The binder covered a mostly helical surface of the nucleoside diphosphate kinase regulator from Alphaproteobacteria. Two helical stretches of the target formed most of this site, mixing hydrophobic, polar and charged side chains, with a loop and a strand at one edge. The binder was a 73-residue miniprotein that faced it with its first two helices. All structures and binding effects described here were computational predictions, with no experimental measurement behind them.

Target sequence: MSPENNPIPSKDEPPVFFDADHAARLQDLAFAVSERIPEISDRILREIERATVVPAGSLPAHVVSIGSSVTYRDNALDRVQSVTLVMPADADIGAKRVSVLTPIGAALIGLSEGAEISWATRGGEVRWLTVLEVTPAA

Starting binder sequence: QKKKKERRIRFLYYILLFYIKNGGGDYPELRRRFNKYGVSEKKFESIEKLIKDYKKTKDEEKLFKLFIKIMKQ

Structure prediction before any mutation:
């Protein structure tokens, strides 16, 4: 049989981190949209529930937060993408400013460089991504 | 109406757990957030007592059951 110890990448989700201010704001935002987009709302609340929360202003630079520029690999397409993660009011697809309330934004928030996670596209296809690089807000 | 109340109660439970997990000692901020979502001072006093009991017992199942009971009264 396979001698290789390839632990099933745990269905355990990768660790996520939030600072206390962003966690509280994201909780309020998720609740506010919970009727309209319940799947996104539930994902954000669940991520915050399981997160390691640090004091405001103490989030490490390599962790995706609001304002971060994130380079990630879409593993299904073997394609690298770069986006800036923003609050919904600041979204601008043409400038690659992606709202946290989108499937990809909700998947990225709180992840560290190197993390892998699944997400569902708007069409319902499940894809995997790998976070390659995080640049904090200027 | 009834489903909106249940959704709010569930959300407030998430907020409760967040504060308990993350150092739990800032009752003015927890009180402010509960008041924002319509929780009376009387109910919040019951929630404070519940938190204190939880710190002694560490029984999360009991915490949830009593929280729901307080919020639905």
């Amino acid at each position: 049989m396979s001698p290789e110890n390839n632990p099933i990448p745990s269905k355990d989700e990768p660790p996520v981190f939030f600072d206390a201010d962003h966690a509280a704001r994201l909780q309020d935002l998720a609740f506010a949209v919970s009727e309209r987009i319940p799947e996104i709302s539930d994902r954000i609340l669940r991520e915050i529930e399981r997160a390691t929360v640090v004091p405001a202003g103490s989030l490490p630079a390599h962790v995706v937060s609001i304002g971060s520029s994130v380079t990630y690999r879409d593993n299904a397409l073997d394609r690298v993408q770069s986006v800036t993660l923003v609050m919904p009011a600041d979204a601008d697809i043409g400038a690659k400013r992606v709202s946290v309330l989108t499937p990809i934004g909700a998947a990225l928030i709180g992840l560290s460089e190197g993390a892998e996670i699944s997400w569902a596209t708007r069409g319902g296809e499940v894809r995997w991504l790998t976070v390659l690089e995080v640049t904090p807000a200027a | 109406q009834k489903k909106k109340k249940e959704r709010r109660i569930r959300f407030l439970y998430y907020i409760l757990l967040f504060y308990i997990k993350n150092g739990g000692g800032d009752y003015p901020e927890l009180r402010r957030r509960f008041n924002k979502y319509g929780v009376s001072e009387k109910k919040f006093e019951s929630i404070e007592k519940l938190i204190k009991d939880y710190k002694k017992t560490k029984d999360e199942e009991k915490l949830f059951k009593l929280f729901i009971k307080i919020m639905k009264q």

In the starting model, binder helix 1 laid R8, F11, Y14, I15, F18 and N22 along a path from target F31 to target V53. Helix 2 brought R33, K36 and Y37 around target D28. A script chose the mutations, all in the binder, and each round was built on and compared with the reference, the best design up to that point. The starting design was the first reference.

Round 1 introduced R8E+R33L, and predicted binding was greatly reduced. R8 had rested against target F31, while R33 had touched target A24, hydrogen-bonded to Q27 and formed a salt bridge with D28. The variant could not be placed reliably on the target. Leucine can make neither polar bond, and glutamate added negative charge near an acidic surface, so either mutation could have been responsible.

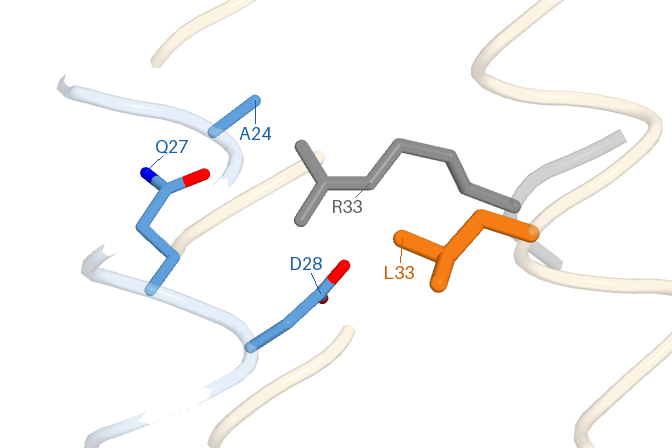
R33L near target A24, Q27 and D28, with the variant overlaid on the reference pose; in close-ups, the old side chain is gray, the new one orange and the target's residues blue. These views use one predicted model apiece and draw its polar contacts as dashes; the text counts only contacts that most of the models share.

In round 2, F18T+R33K was predicted to bind far worse, and its position on the target became uncertain. The F18 ring had lain against target A23, Q27, I48 and V53, a largely hydrophobic patch that threonine is probably too small to fill. Lysine kept the charge at position 33, but offers fewer hydrogen-bonding arrangements than arginine.

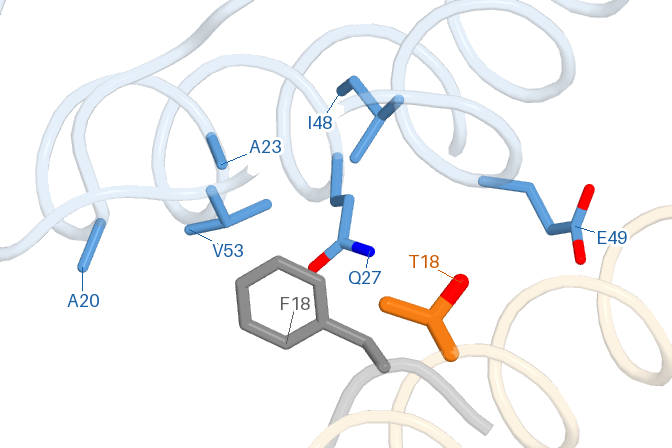
F18T with target A20, A23, Q27, I48, E49 and V53.

Round 3 tested I15H+Y37V, with a strongly negative predicted effect. I15 had packed against target Q27, and Y37 had both hydrogen-bonded to target D28 and leaned on F31. No dependable complex emerged. Valine lacks tyrosine's reach and hydroxyl, while histidine put a polar ring in place of a compact hydrocarbon.

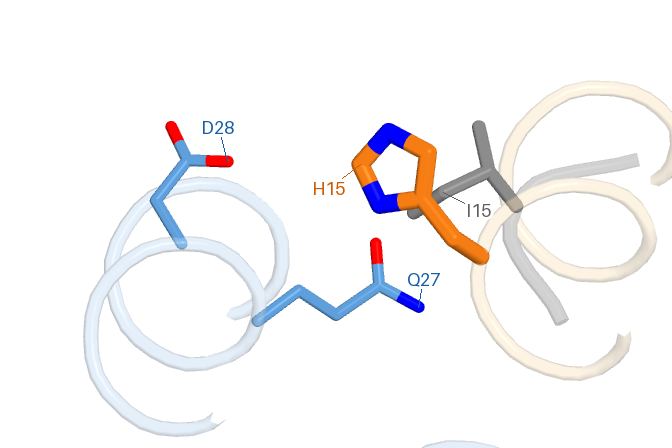
I15H beside target Q27 and D28.

With Y14N+Y37W in round 4, the modelled interaction got weaker. W37 preserved the hydrogen bond to target D28 and the contact with F31, as suits an aromatic ring bearing a donor, and it also packed against D28. However, N14 only grazed target Q27, L45 and E49, whereas Y14 had rested on E49, and binder I15 lost its contact with Q27. Looser packing along helix 1 was a plausible cause.

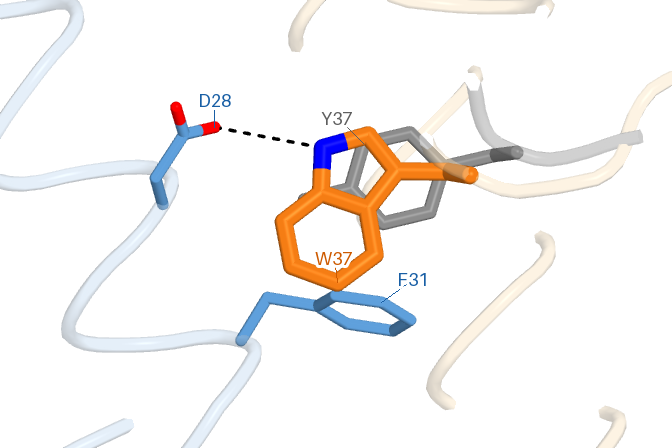
Y37W against target D28 and F31.

Round 5 brought F11L+N22E, which was predicted to impair binding severely. F11 had spanned target Q27, F31 and L45, and N22 had touched target V53. The model settled on no clear arrangement. Leucine remained nonpolar but shortened the reach of position 11, and glutamate placed a charge beside a hydrophobic valine; their effects could not be separated.

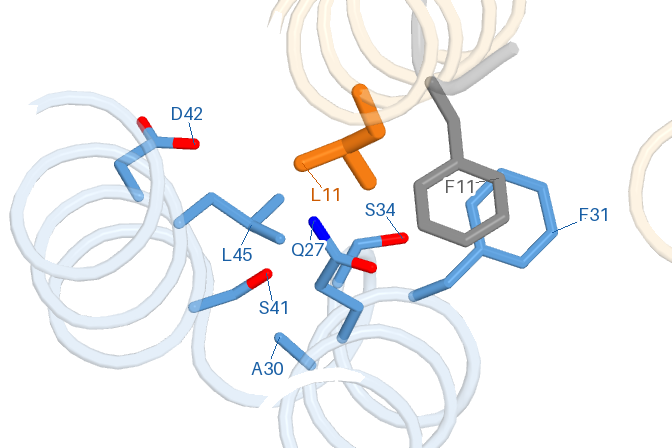
F11L among target Q27, A30, F31, S34, S41, D42 and L45.

Predicted binding fell sharply with L17G+K21Q in round 6. L17 had made no consistent contact, and K21 had only brushed target E49 and A51, so direct contacts did little to explain why the complex became uncertain. Glycine tends to destabilize helices and may have disturbed the support for neighboring binder F18. Glutamine also removed a positive charge near target E49.

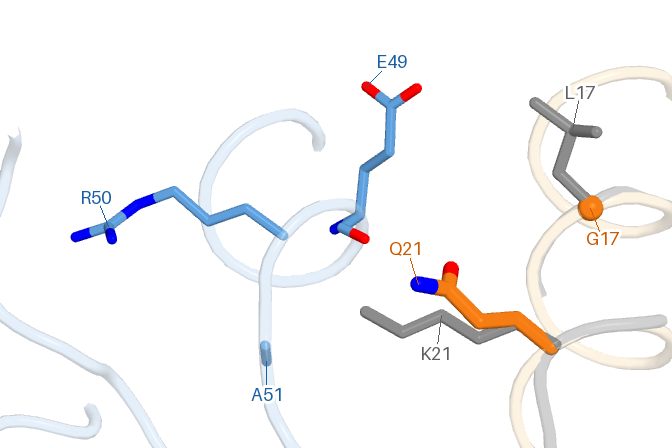
K21Q and L17G near target E49, R50 and A51, with the variant overlaid on the reference pose.

Round 7 combined R7T+F11Y, and the variant was predicted to bind much worse, with no trustworthy placement. R7 had lightly touched target F31, S34 and E35. Threonine removed its length and charge and is less comfortable in a helix. At position 11, tyrosine's hydroxyl extended a rigid ring that may have had no room to grow between target F31 and L45.

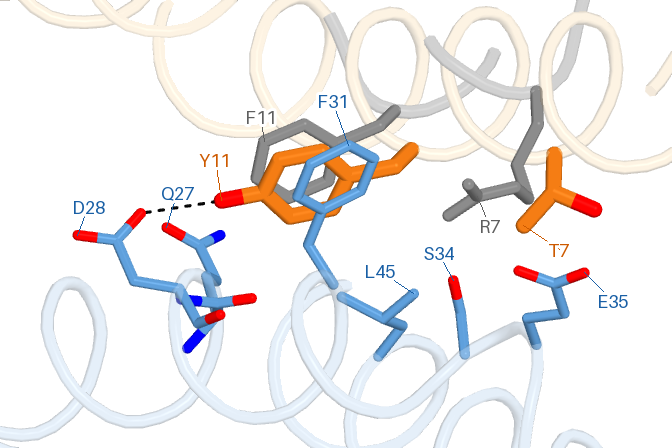
F11Y and R7T with target Q27, D28, F31, S34, E35 and L45.

For Y14N+Y37L in round 8, the predicted effect was heavily negative, and the binder lost its defined position. This variant differed from that of round 4 only at position 37, where leucine fared worse than tryptophan. The comparison suggested that hydrophobicity alone was insufficient there, and that target F31 and D28 favored a ring carrying a hydrogen-bond donor.

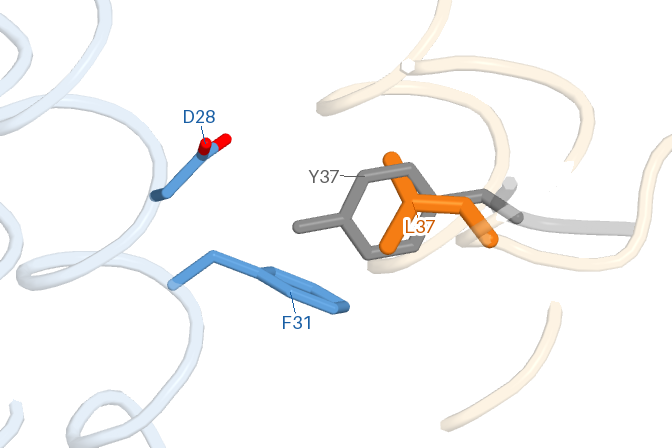
Y37L beside target D28 and F31.

Round 9 made Y14E+L17M, and the modelled interaction became far weaker. Glutamate replaced a ring that had packed on target E49, presumably setting two negative charges side by side. Methionine was a milder substitution at a position without a regular contact. Repulsion was therefore the likelier explanation, although no reliable structure was obtained to support it.

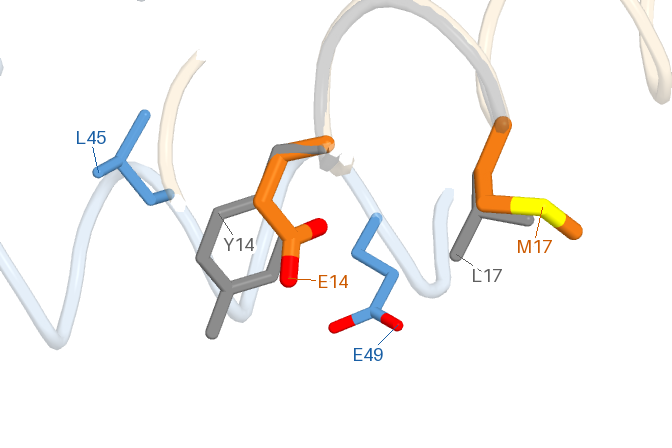
Y14E and L17M near target L45 and E49, with the variant overlaid on the reference pose.

In round 10, F18S+R33L greatly reduced predicted binding and left the placement unresolved. Serine could cover little of the patch around target I48 and V53, and leucine could not reproduce the bonds from R33 to target Q27 and D28. Each helix thus gave up a residue with several partners.

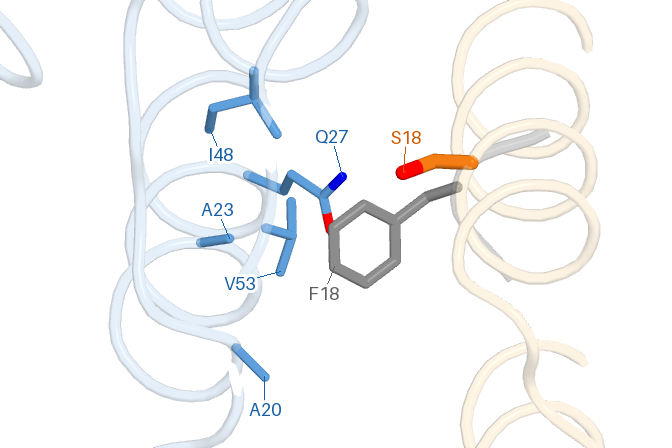
F18S near target A20, A23, Q27, I48 and V53, with the variant overlaid on the reference pose.

K4I+Y14I, in round 11, was predicted to impair binding. I4 lost the faint contact that K4 had made with target E35, while I14 packed on target L45 as well as E49. Binder K5 gained packing and a salt bridge with E35, and R7 hydrogen-bonded to the backbone of target P38. Against these gains, F11 lost contact with target Q27, and K36 lost its salt bridge to D28. The new bonds apparently did not compensate for losses nearer the center.

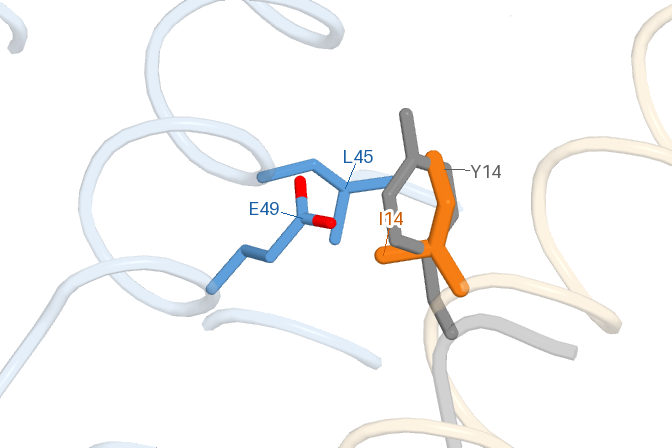
Y14I against target L45 and E49.

Round 12 tried R7K+R33Y, and predicted binding dropped steeply, with no convincing complex. Lysine retained the charge of R7, whose contacts had been light. Tyrosine at position 33 could donate a hydrogen bond but could not form a salt bridge with target D28, making it the more likely source of the loss.

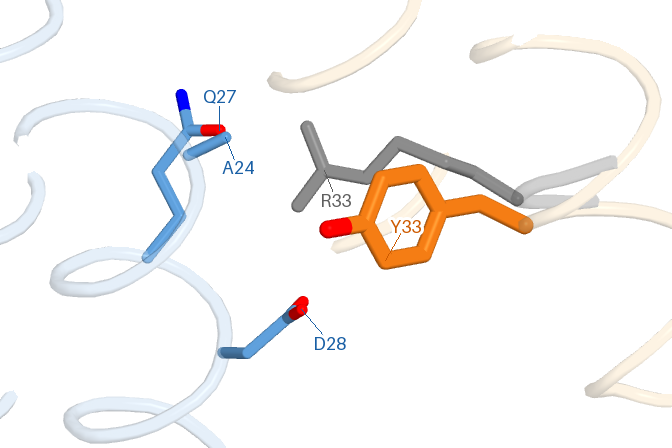
R33Y near target A24, Q27 and D28, with the variant overlaid on the reference pose.

The round 13 variant, Y14I+I15E, was predicted to bind far worse. Y14I had been compatible with a defined complex in round 11, but this pair was not, which cast suspicion on I15E. Glutamate replaced nonpolar packing against target Q27 and probably brought negative charge close to target D28.

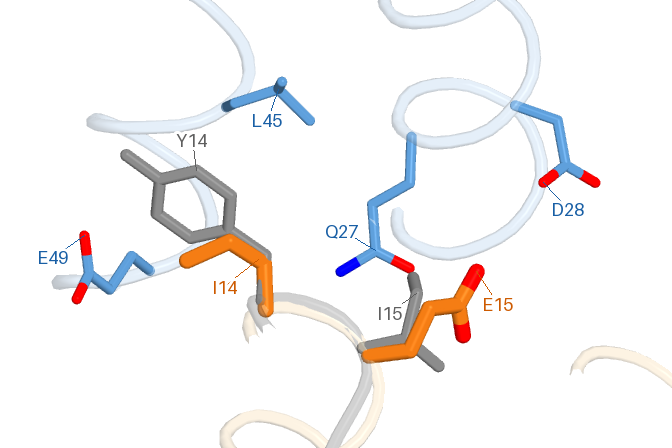
Y14I and I15E near target Q27, D28, L45 and E49, with the variant overlaid on the reference pose.

In round 14, N22Y+R33I had a large negative predicted effect and could not be positioned with confidence. Tyrosine added considerable bulk where N22 had met target V53. Isoleucine, like leucine before it, offered nothing polar to target Q27 or D28, so the result said little about position 22 alone.

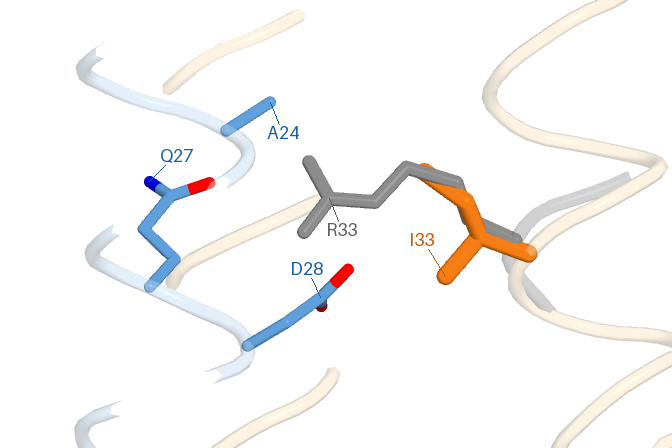
R33I near target A24, Q27 and D28, with the variant overlaid on the reference pose.

Round 15 paired R33L+Y37L, and the modelled interaction weakened drastically. The two leucines removed the groups that had bonded to target Q27 and D28, leaving only K36 on helix 2 to pair with the aspartate. Covering a carboxylate with hydrocarbon is generally costly, which may explain why no clear binding arrangement was found.

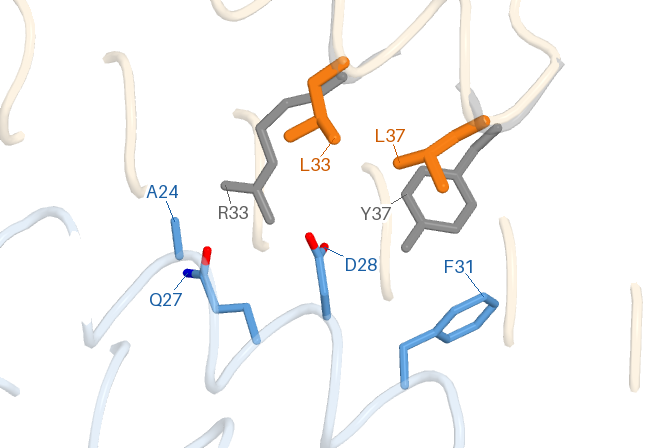
R33L and Y37L near target A24, Q27, D28 and F31, with the variant overlaid on the reference pose.

Predicted binding was reduced by K4Q+R33H in round 16, and the placement was again doubtful. Glutamine removed a positive charge near target E35. Histidine, shorter than arginine and mostly neutral, was unlikely to maintain the salt bridge with target D28. The starting design remained the reference.

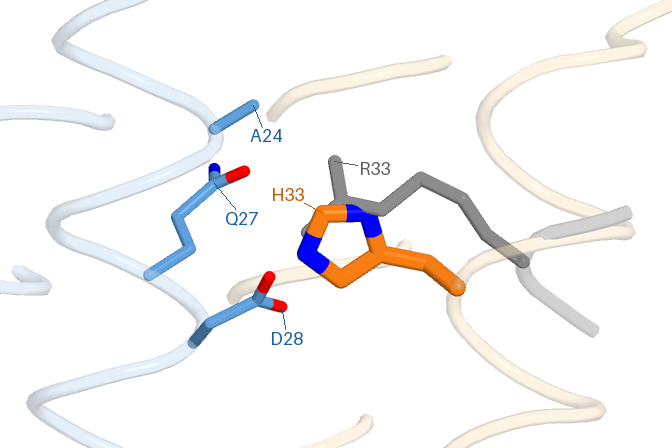
R33H with target A24, Q27 and D28.

Round 17 introduced R8Y+L12N, and predicted binding was improved. Y8 only skimmed target F31, on which R8 had packed, and neither L12 nor N12 touched the target consistently. The mutated residues' own contacts therefore did not explain the gain. Elsewhere, binder R7 came to rest on target P38, R10 formed a salt bridge with D42, and F11 traded its contact with Q27 for one with A30. Helix 1 may have settled slightly differently. Both mutations were carried forward in the new reference.

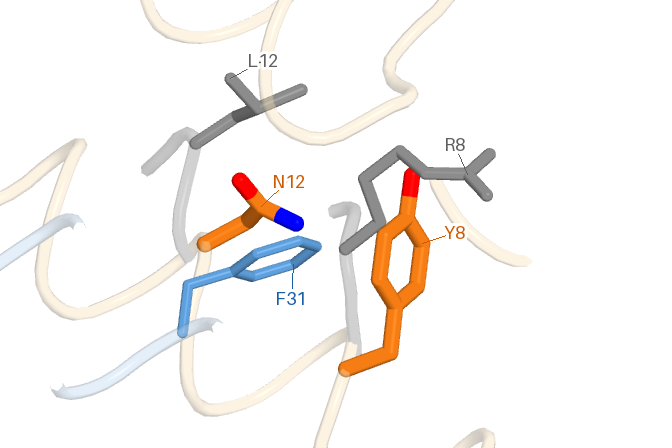
R8Y and L12N beside target F31.

With Y8L+F11Q in round 18, the modelled interaction got stronger. L8 packed against target F31, which Y8 had scarcely reached. Q11 gave up the A30 contact but kept those with target F31 and L45, and added hydrogen bonds to S34, S41 and D42. Its methylene groups could lie along the hydrophobic residues while its flexible amide end met polar ones, a combination unavailable to leucine or a rigid tyrosine.

Binder R7 also gained hydrogen bonds to the side chain and backbone of target S34, and N12 now touched F31, although K21 lost a hydrogen bond to the backbone of target R50. Neither mutation was tested alone, so the credit belonged to the pair, and this variant became the reference.

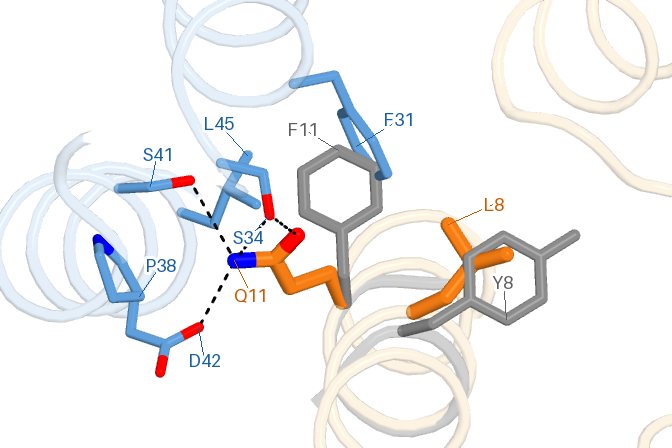
F11Q and Y8L with target F31, S34, P38, S41, D42 and L45, with the previous binder overlaid on the new pose.

Round 19 tested Q11V+Y37R, which was predicted to bind much worse and gave no reliable complex. Valine could make none of the side-chain hydrogen bonds from Q11 to target S34, S41 and D42. Arginine might in principle pair with target D28, but it removed the aromatic ring that had rested on F31. The reference was retained.

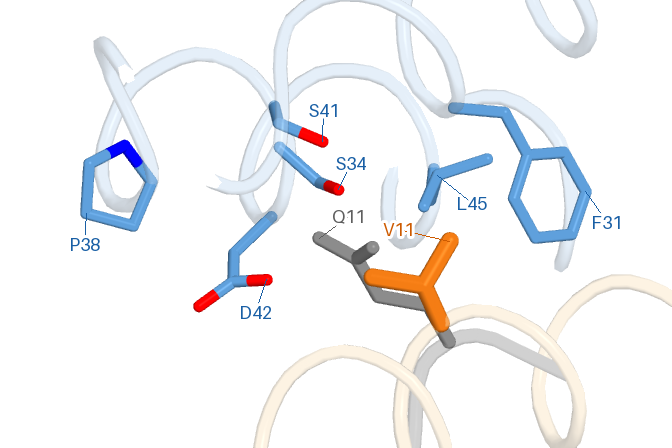
Q11V with target F31, S34, P38, S41, D42 and L45.

The best design was that of round 18, which differed from the start by R8L+F11Q+L12N. It was predicted to bind far better than the starting design, and its interface was modelled with confidence.

Final binder sequence: QKKKKERLIRQNYYILLFYIKNGGGDYPELRRRFNKYGVSEKKFESIEKLIKDYKKTKDEEKLFKLFIKIMKQ

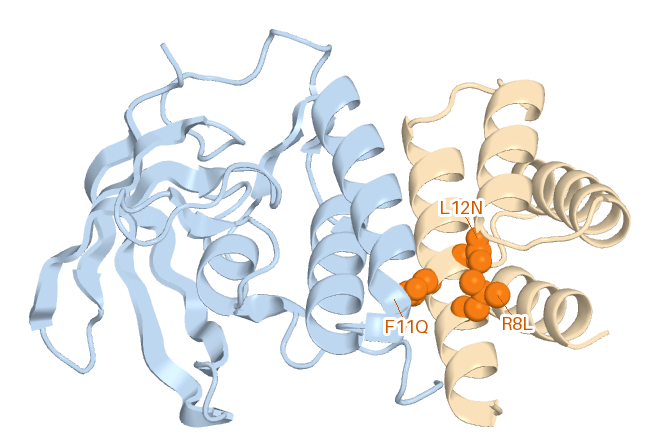
The final complex, with the target pale blue, the binder pale orange and the side chains that differ from the start as orange spheres.

The predictions favored a binder that surrounded target F31 while satisfying the polar groups on either side. L8, N12, I15 and Y37 all touched that ring, and glutamine at position 11 linked F31 and L45 to target S34, S41 and D42. Further along helix 1, the models favored keeping a compact nonpolar residue at 15 against target Q27, tyrosine at 14 across L45, R46 and E49, and a large hydrophobic ring at 18 against A23, I48 and V53.

On helix 2, they favored arginine at 33 for target Q27 and D28, supported by K36, and an aromatic hydrogen-bond donor at 37. Basic residues also lined the edges of the final model: K4 paired with target E35, R10 with D42, R7 bonded to S34, and K21 to the backbone of E49 and A51.

The predictions disfavored variants with added glutamate along this already acidic site, small polar residues at 18, aliphatic residues at 11 or 37, any tested replacement of R33, or glycine within helix 1. Because every round changed two residues, these preferences remained inferences from pairs, with the most direct comparison favoring tryptophan over leucine at position 37.